# Mutating a minibinder against an Asp23/Gls24 family protein

The target is an Asp23/Gls24 family envelope stress response protein from Bacillota.

Target sequence: MEKALQFRSADVGTVHISDDVVGTIAGLAASEVAGVAGMSGVSLVEMLGKRNLSKGVKVTVGEKEAAVDLYVVLEYGFKIPEVALKVQENVRSAIETMTGLQVVEVNVYVQSVSVHEPKEEETRLR

Starting minibinder: MEEISEYGVYKLSDNMWLRINKNGQLLFSETEEAAERPFEDEGKPSEEQLEKYKEILKYLFDN

Folding the sequences together gives this model.
């Protein structure tokens, strides 16, 4: 969380919001959306512990703007376009609110659709 | 029906575009420009990943 507001002026160049910070915000926001089973390259343990969520995110961060590419694993049983829209909306909102950067694009790549026990929950009728 | 026959760029709404790459990869973007941007240098998808793309496309068309 603290990384969301961290500036690294001592590394290279001037004030720059870290790609890791933006990517973590994006990964967390994407994972909150119903129908997102995970982020590409992020293990179940990492998802539960909310760690390394930026592994499935590519970001380009400028001084005032950010562009985000998300590589998601979607959950079977959800409508892909509806989930993608909610991901775009939630990720944009989270980044803009927490960092003040203007998100110029959010792109969602679907890496796979998870076919696992979530459908069993919908069929608990016996 | 193993082949990808519906690749191209599709407008889903005023702020949502779908690109289906020739290899079957799905991209949802917010603008036509982003959806039409050339697919760049992610390496060649493995056969396993190509099968996942095919499964995703079948799922998309079924839903």
């Amino acid at each position: 969380m603290e990384k969301a507001l961290q500036f690294r002026s001592a590394d290279v160049g001037t004030v720059h919001i870290s790609d890791d910070v933006v990517g973590t915000i994006a990964g967390l926001a994407a994972s909150e959306v119903a129908g997102v089973a995970g982020m590409s390259g992020v293990s179940l343990v990492e998802m539960l512990g909310k760690r390394n969520l930026s592994k499935g995110v590519k970001v380009t961060v400028g001084e005032k703007e950010a562009a985000v590419d998300l590589y998601v694993v979607l959950e079977y049983g959800f409508k892909i376009p509806e989930v993608a829209l909610k991901v775009q909306e939630n990720v944009r909102s989270a980044i803009e609110t927490m960092t003040g950067l203007q998100v110029v694009e959010v792109n969602v790549y679907v890496q796979s659709v998870s076919v696992h026990e979530p459908k069993e929950e919908e069929t608990r009728l016996r | 029906m193993e082949e990808i026959s519906e690749y191209g760029v599709y407008k889903l709404s005023d702020n949502m575009w779908l690109r289906i790459n020739k290899n079957g990869q799905l991209l949802f973007s917010e603008t036509e420009e982003a959806a039409e941007r050339p697919f760049e240098d992610e390496g060649k998808p493995s056969e396993e990943q190509l099968e996942k793309y095919k499964e995703i496309l079948k799922y998309l068309f079924d839903n």

All structures and binding effects here are computed predictions, not laboratory measurements.

## Candidate 1: M to Q at position 16, F to L at position 61

Predicted binding is improved over the starting design. Binder M16, on the second strand, rests against the target's helical A84 and L85. Q16 keeps the L85 contact, and its amide adds hydrogen bonds to target Q88 and the P81 backbone. Neither F61 nor L61 engages the target consistently, so Q16 is the likelier contributor, though it is not tested alone. Both mutations carry forward.

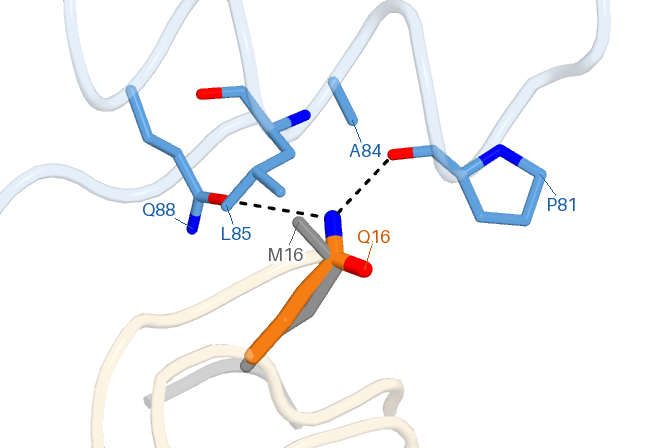
M to Q at position 16 beside target P81, A84, L85 and Q88, with the old side chain gray, the new one orange and target residues blue. Throughout, dashed lines are the polar contacts of just the one model drawn; some don't hold up in repeat predictions, and the text doesn't count them.

## Candidate 2: N to I at position 15, L to Q at position 60

This pair is predicted to bind far more weakly than the best design so far. Loop residue I15 sits more firmly against target L85 than N15 does. On the binder's helix, Q60 retains leucine's contacts with target I80 and P81 and hydrogen-bonds to the F78 and I80 backbone. However, binder Q25 and Y53 lose their bonds to target Q111, so local gains may come at a cost elsewhere.

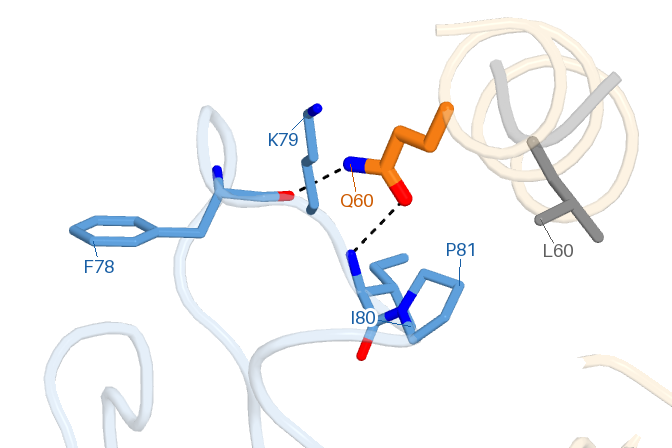
L to Q at position 60 near target F78, K79, I80 and P81, with the old binder overlaid on the new pose.

## Candidate 3: Q to F at position 25, L to W at position 27

By the score, this candidate is far inferior. Both positions lie on the binder's third strand, which pairs with a target strand. F25 cannot make glutamine's hydrogen bond to target Q111, and W27 touches target Y109 but gives up leucine's contact with N107. Large rings may fit poorly along this seam.

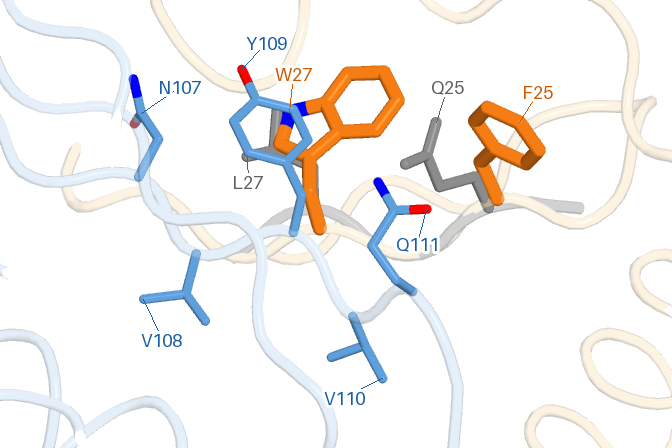
L to W at position 27 and Q to F at position 25, alongside target N107 through Q111.

## Candidate 4: Q to I at position 49

This single mutation is predicted to weaken binding sharply. Q49, on the binder's helix, hydrogen-bonds to the backbone of target Q111, which an isoleucine side chain cannot do. The variant's placement on the target is too uncertain to read contacts from, so blaming the missing bond is an inference.

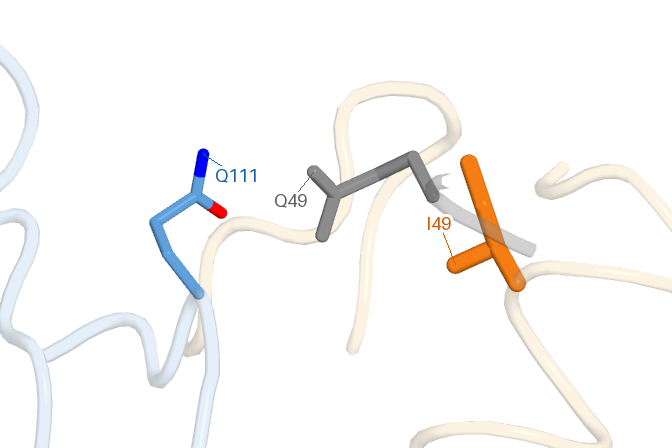
Q to I at position 49 near target Q111, with the variant overlaid on the earlier design's pose.

## Candidate 5: L to I at position 27, S to H at position 29

The pair is predicted to bind more tightly. On the binder's third strand, I27 keeps target Y109 but releases N107. H29 trades serine's backbone bond to target Q88 for a hydrogen bond and close contact with N107, a job that suits a polar ring. Binder Q25 also gains a bond to the target's V110 backbone. The credit is shared, and this becomes the best design so far.

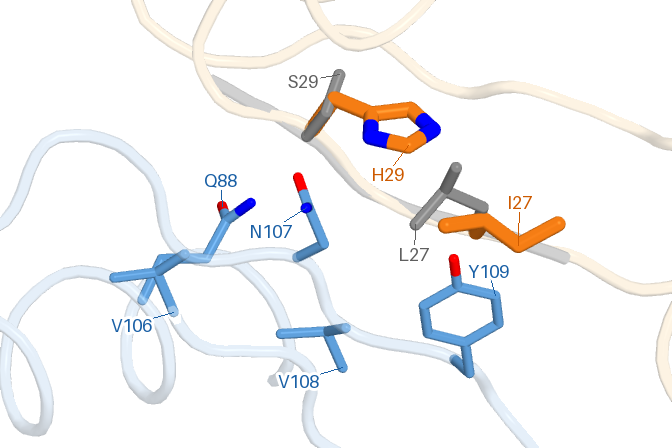
S to H at position 29 and L to I at position 27, with target Q88 and V106 through Y109.

## Candidate 6: I to Q at position 56, L to F at position 60

Predicted binding is greatly reduced. Helix residue I56 nestles against target V110, S112 and V113, whereas Q56 finds no lasting partner. F60 touches target I80 in place of P81. A polar amide is plausibly a poor match for the valines that isoleucine covers.

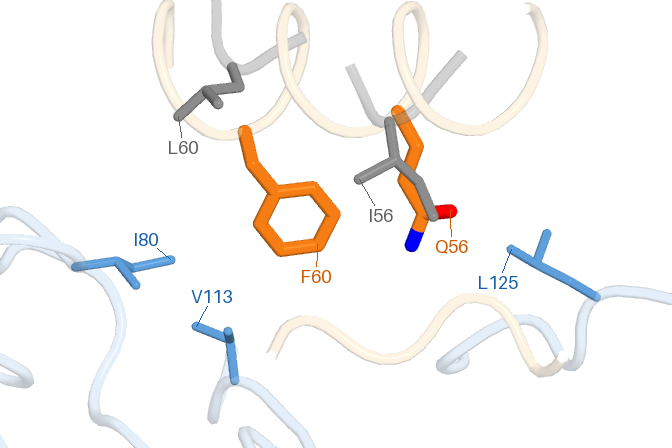
I to Q at position 56 and L to F at position 60 near target I80, V113 and L125, with the old binder overlaid on the new pose.

## Candidate 7: E to D at position 42, L to E at position 60

This candidate is much inferior by the score. In a binder loop, the shorter D42 loses glutamate's faint contact with target Y109. E60 gives up leucine's hold on target P81 and only skims Y76 and F78 through I80. A charge beside this largely nonpolar patch is the likelier problem.

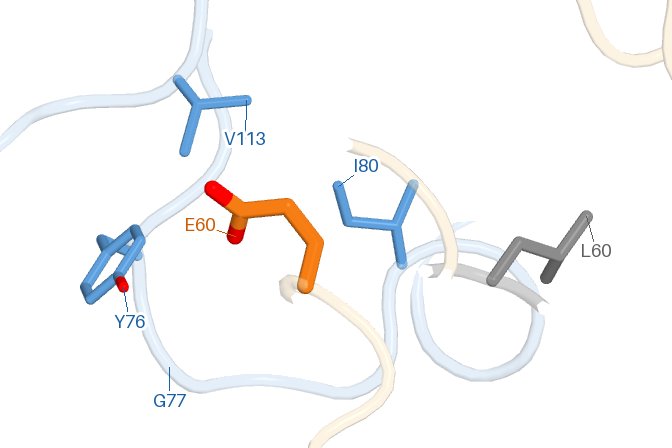
L to E at position 60 near target Y76, G77, I80 and V113, with the old binder overlaid on the new pose.

## Candidate 8: H to N at position 29, R to N at position 37

Together these are predicted to weaken binding greatly. Binder N29 still hydrogen-bonds to target N107 but lacks the ring's snug contact. In the following loop, neutral N37 loses arginine's salt bridge to target E105. Either loss could matter.

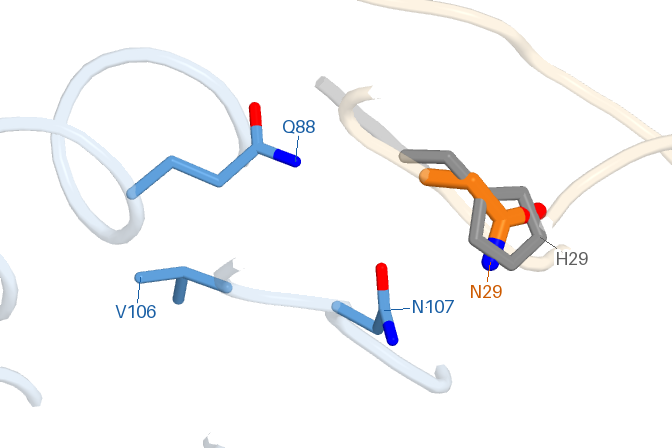
H to N at position 29, with target Q88, V106 and N107.

## Candidate 9: Q to L at position 16, L to F at position 60

Predicted binding is essentially unchanged, and neither mutation is kept. Binder L16 replaces the hydrogen bond to target P81 with nonpolar contact and still touches L85. F60 covers target I80 as well as P81. Both seem tolerated, unless their effects cancel, which points toward Q56 as the trouble in candidate 6.

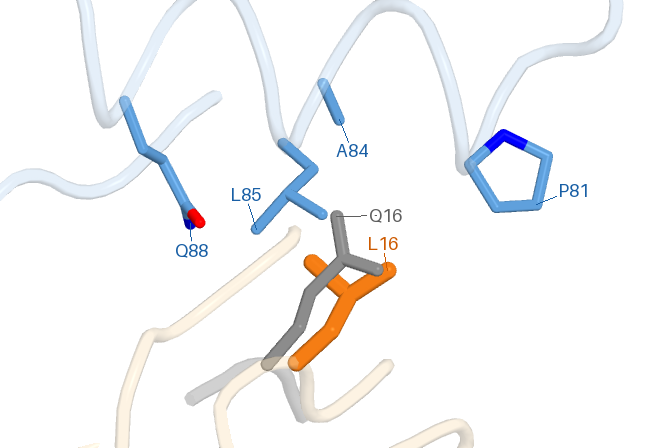
Q to L at position 16, with target P81, A84, L85 and Q88.

## Candidate 10: K to R at position 52

The score is about level with the best design so far. Helix residue K52 only grazes target Q111 and S112, while R52 settles against S112. The charge is conserved and no hydrogen bond appears, which may explain the indifference. K52 stays.

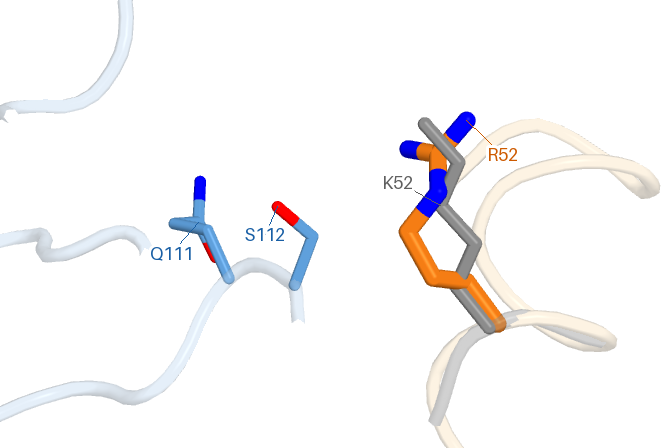
K to R at position 52, beside target Q111 and S112.

## Candidate 11: Q to Y at position 25, Y to T at position 59

The candidate is predicted to bind much more weakly. Binder Y25 lies against target Y71, Y109 and Q111 but lacks glutamine's hydrogen bonds to V110 and Q111. On the helix, Y59 fits against target Y76 and I80 and bonds to the G77 and F78 backbone. T59, probably too short, does none of this.

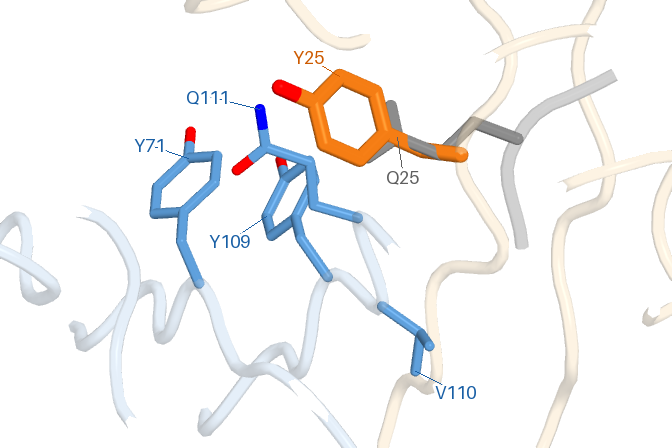
Q to Y at position 25, with target Y71, Y109, V110 and Q111.

## Candidate 12: H to Q at position 29, K to Q at position 52

Predicted binding falls a long way. Binder Q29 touches target N107 without histidine's hydrogen bond, and Q52 loses lysine's marginal contacts. Taken with candidate 8, this hints that position 29 benefits from both a close fit and a bond, though neither candidate isolates it.

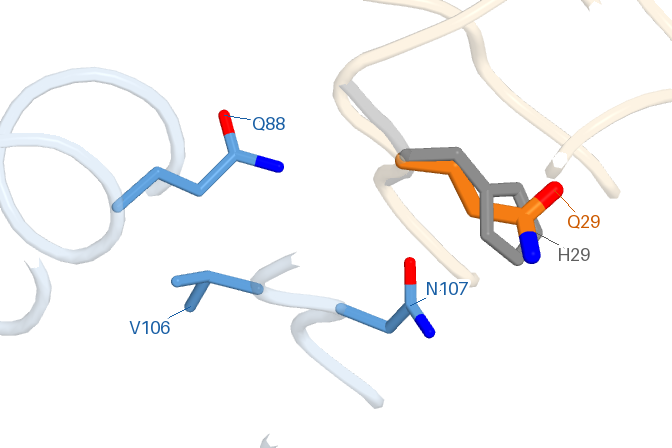
H to Q at position 29, with target Q88, V106 and N107.

## Candidate 13: L to Q at position 12, E to Q at position 42

By the score, this pair is greatly inferior. On the binder's first strand, Q12 touches target P81 just as L12 does, and Q42 loses only a glancing contact with target Y109. These small changes do not explain the drop, although binder Q25 and L26 also lose contacts along the paired strand.

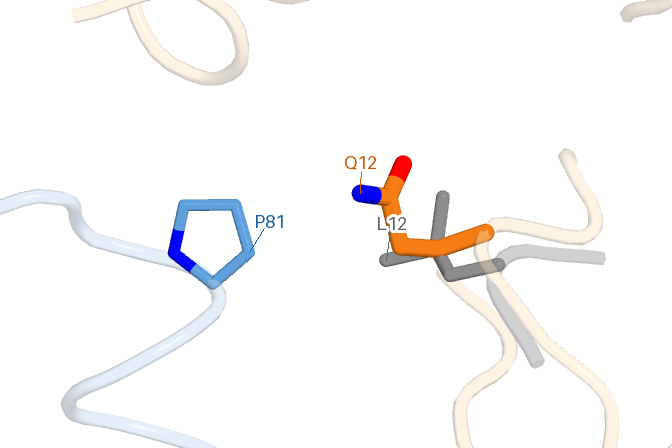
L to Q at position 12, beside target P81.

## Candidate 14: L to K at position 12, Y to R at position 59

These mutations are predicted to weaken binding severely. Binder K12 still reaches target P81, but R59 loses tyrosine's hold on the Y76 to I80 stretch. Arginine is long and can donate hydrogen bonds, so length and polarity alone seem insufficient here.

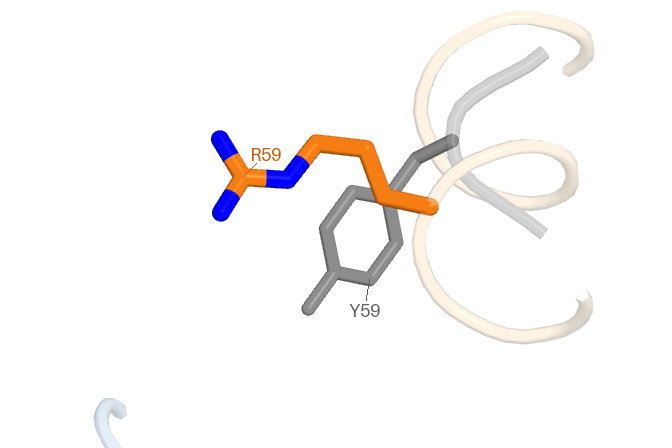
Y to R at position 59, with the old binder overlaid on the new pose and no target residue close enough to draw.

## Candidate 15: Q to M at position 49, Y to E at position 59

Predicted binding is heavily reduced. Binder M49 loses the bond to the target's Q111 backbone, and E59 no longer engages the loop around target Y76. Both ends of the binder's helix thus lose an attachment, consistent with the other substitutions at these positions.

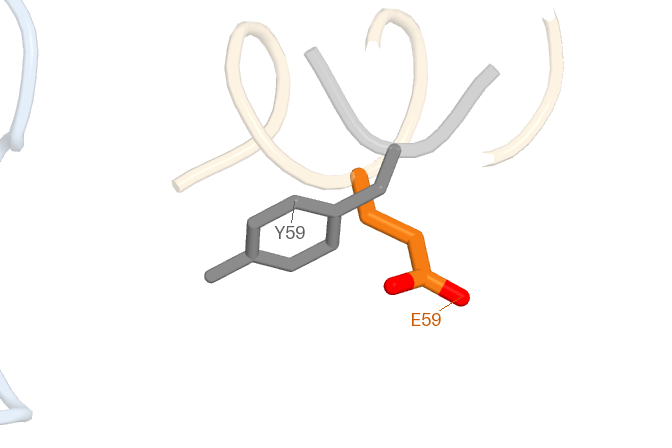
Y to E at position 59, with the old binder overlaid on the new pose and no target residue near enough to show.

## Candidate 16: I to Y at position 56, N to Q at position 63

This candidate is inferior by the score. Binder Y56 loses isoleucine's contacts with target V110, S112 and V113, perhaps because the ring is too bulky. At the binder's C-terminus, N63 brushes target K79, while Q63 makes no consistent contact in this model.

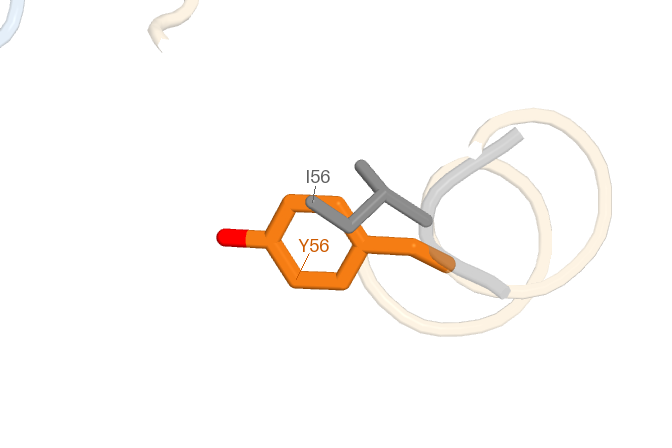
I to Y at position 56, with the old binder overlaid on the new pose and no target residue within drawing range.

## Candidate 17: E to Q at position 42, L to V at position 60

The pair is predicted to bind more weakly. Binder Q42 again loses the light touch on target Y109, while V60 still meets target P81. Binder Q49 and I56 lose contacts with target Q111 and V110, so the shorter valine may seat the helix less well, though Q42 could also contribute.

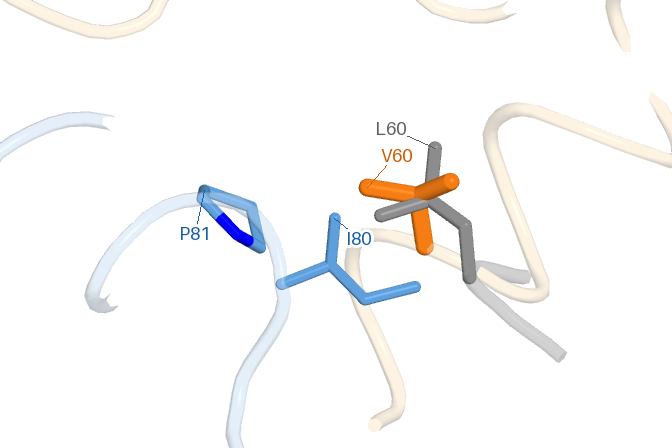
L to V at position 60, beside target I80 and P81.

## Candidate 18: N to Q at position 63

On its own, this mutation is predicted to strengthen binding, and it is kept. Where binder N63 only brushes target K79, Q63 lies against it and hydrogen-bonds to the F78 and I80 backbone. The extra methylene probably brings the amide within reach. Binder Y59 and L60 also gain contacts with target V113 and I80, respectively. Candidate 16 differs only by Y56, which marks that tyrosine as its liability.

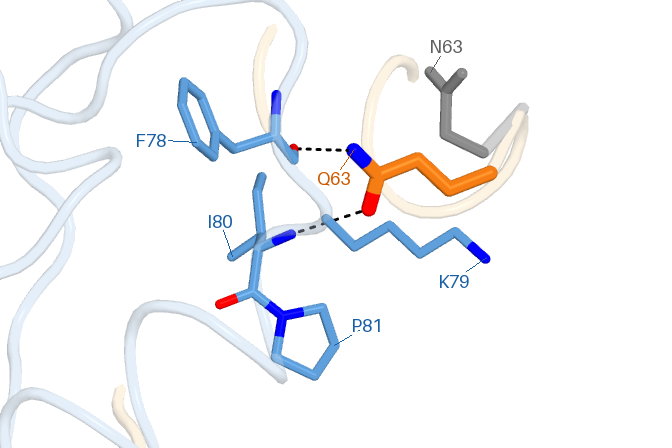
N to Q at position 63, with target F78, K79, I80 and P81.

## Candidate 19: Q to V at position 25, H to K at position 29

Predicted binding is reduced relative to candidate 18. Binder V25 only skims target Y109 and V110 and loses glutamine's hydrogen bonds. K29 touches target N107 without bonding to it. The paired strand probably suffers from losing these polar links.

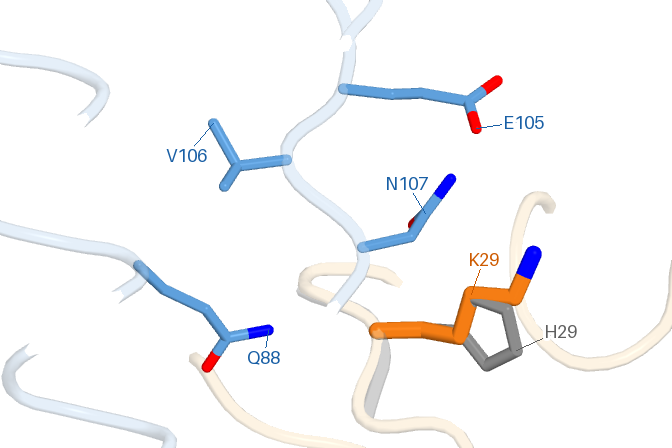
H to K at position 29, with target Q88, E105, V106 and N107.

## The resulting design

Candidate 18 is the best overall, carrying Q16, I27, H29, L61 and Q63. Its modelled interface is confident, and it is far superior to the start by the score.

Final sequence: MEEISEYGVYKLSDNQWLRINKNGQLIFHETEEAAERPFEDEGKPSEEQLEKYKEILKYLLDQ

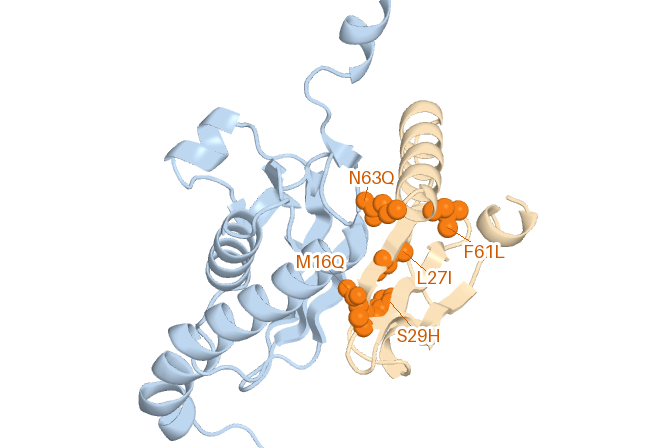
The final complex, with the target pale blue, the binder pale orange and side chains that differ from the start as orange spheres.

## What this target wants from a binder

The predictions favor a strand that pairs with target V108 and V110 through the backbone of binder F28 and L26, whose side chains cover the nonpolar surface around target I80. Binder E30 and R37 add salt bridges to target R92 and E105. Of these, only R37 is ever mutated, so their roles rest mainly on the modelled structure. Along the strand, the favored residues are a hydrogen-bonding Q25, an aliphatic I27 and H29 against target N107. Nearby, position 16 appears to accept glutamine or leucine.

On the binder's helix, the predictions favor Q49 bonding to the target's Q111 backbone, a compact hydrophobic I56, an aromatic, hydrogen-bonding Y59 and a sizeable nonpolar residue at 60. Just beyond it, Q63 reaches the target's F78 and I80 backbone.

They disfavor nonpolar replacements at 49, tyrosine or glutamine at 56, loss of Y59, aromatic rings at 25, and polar or charged residues at 12 and 60. Most of that evidence comes from paired mutations, with the clearest individual support for Q49, I56 and Q63.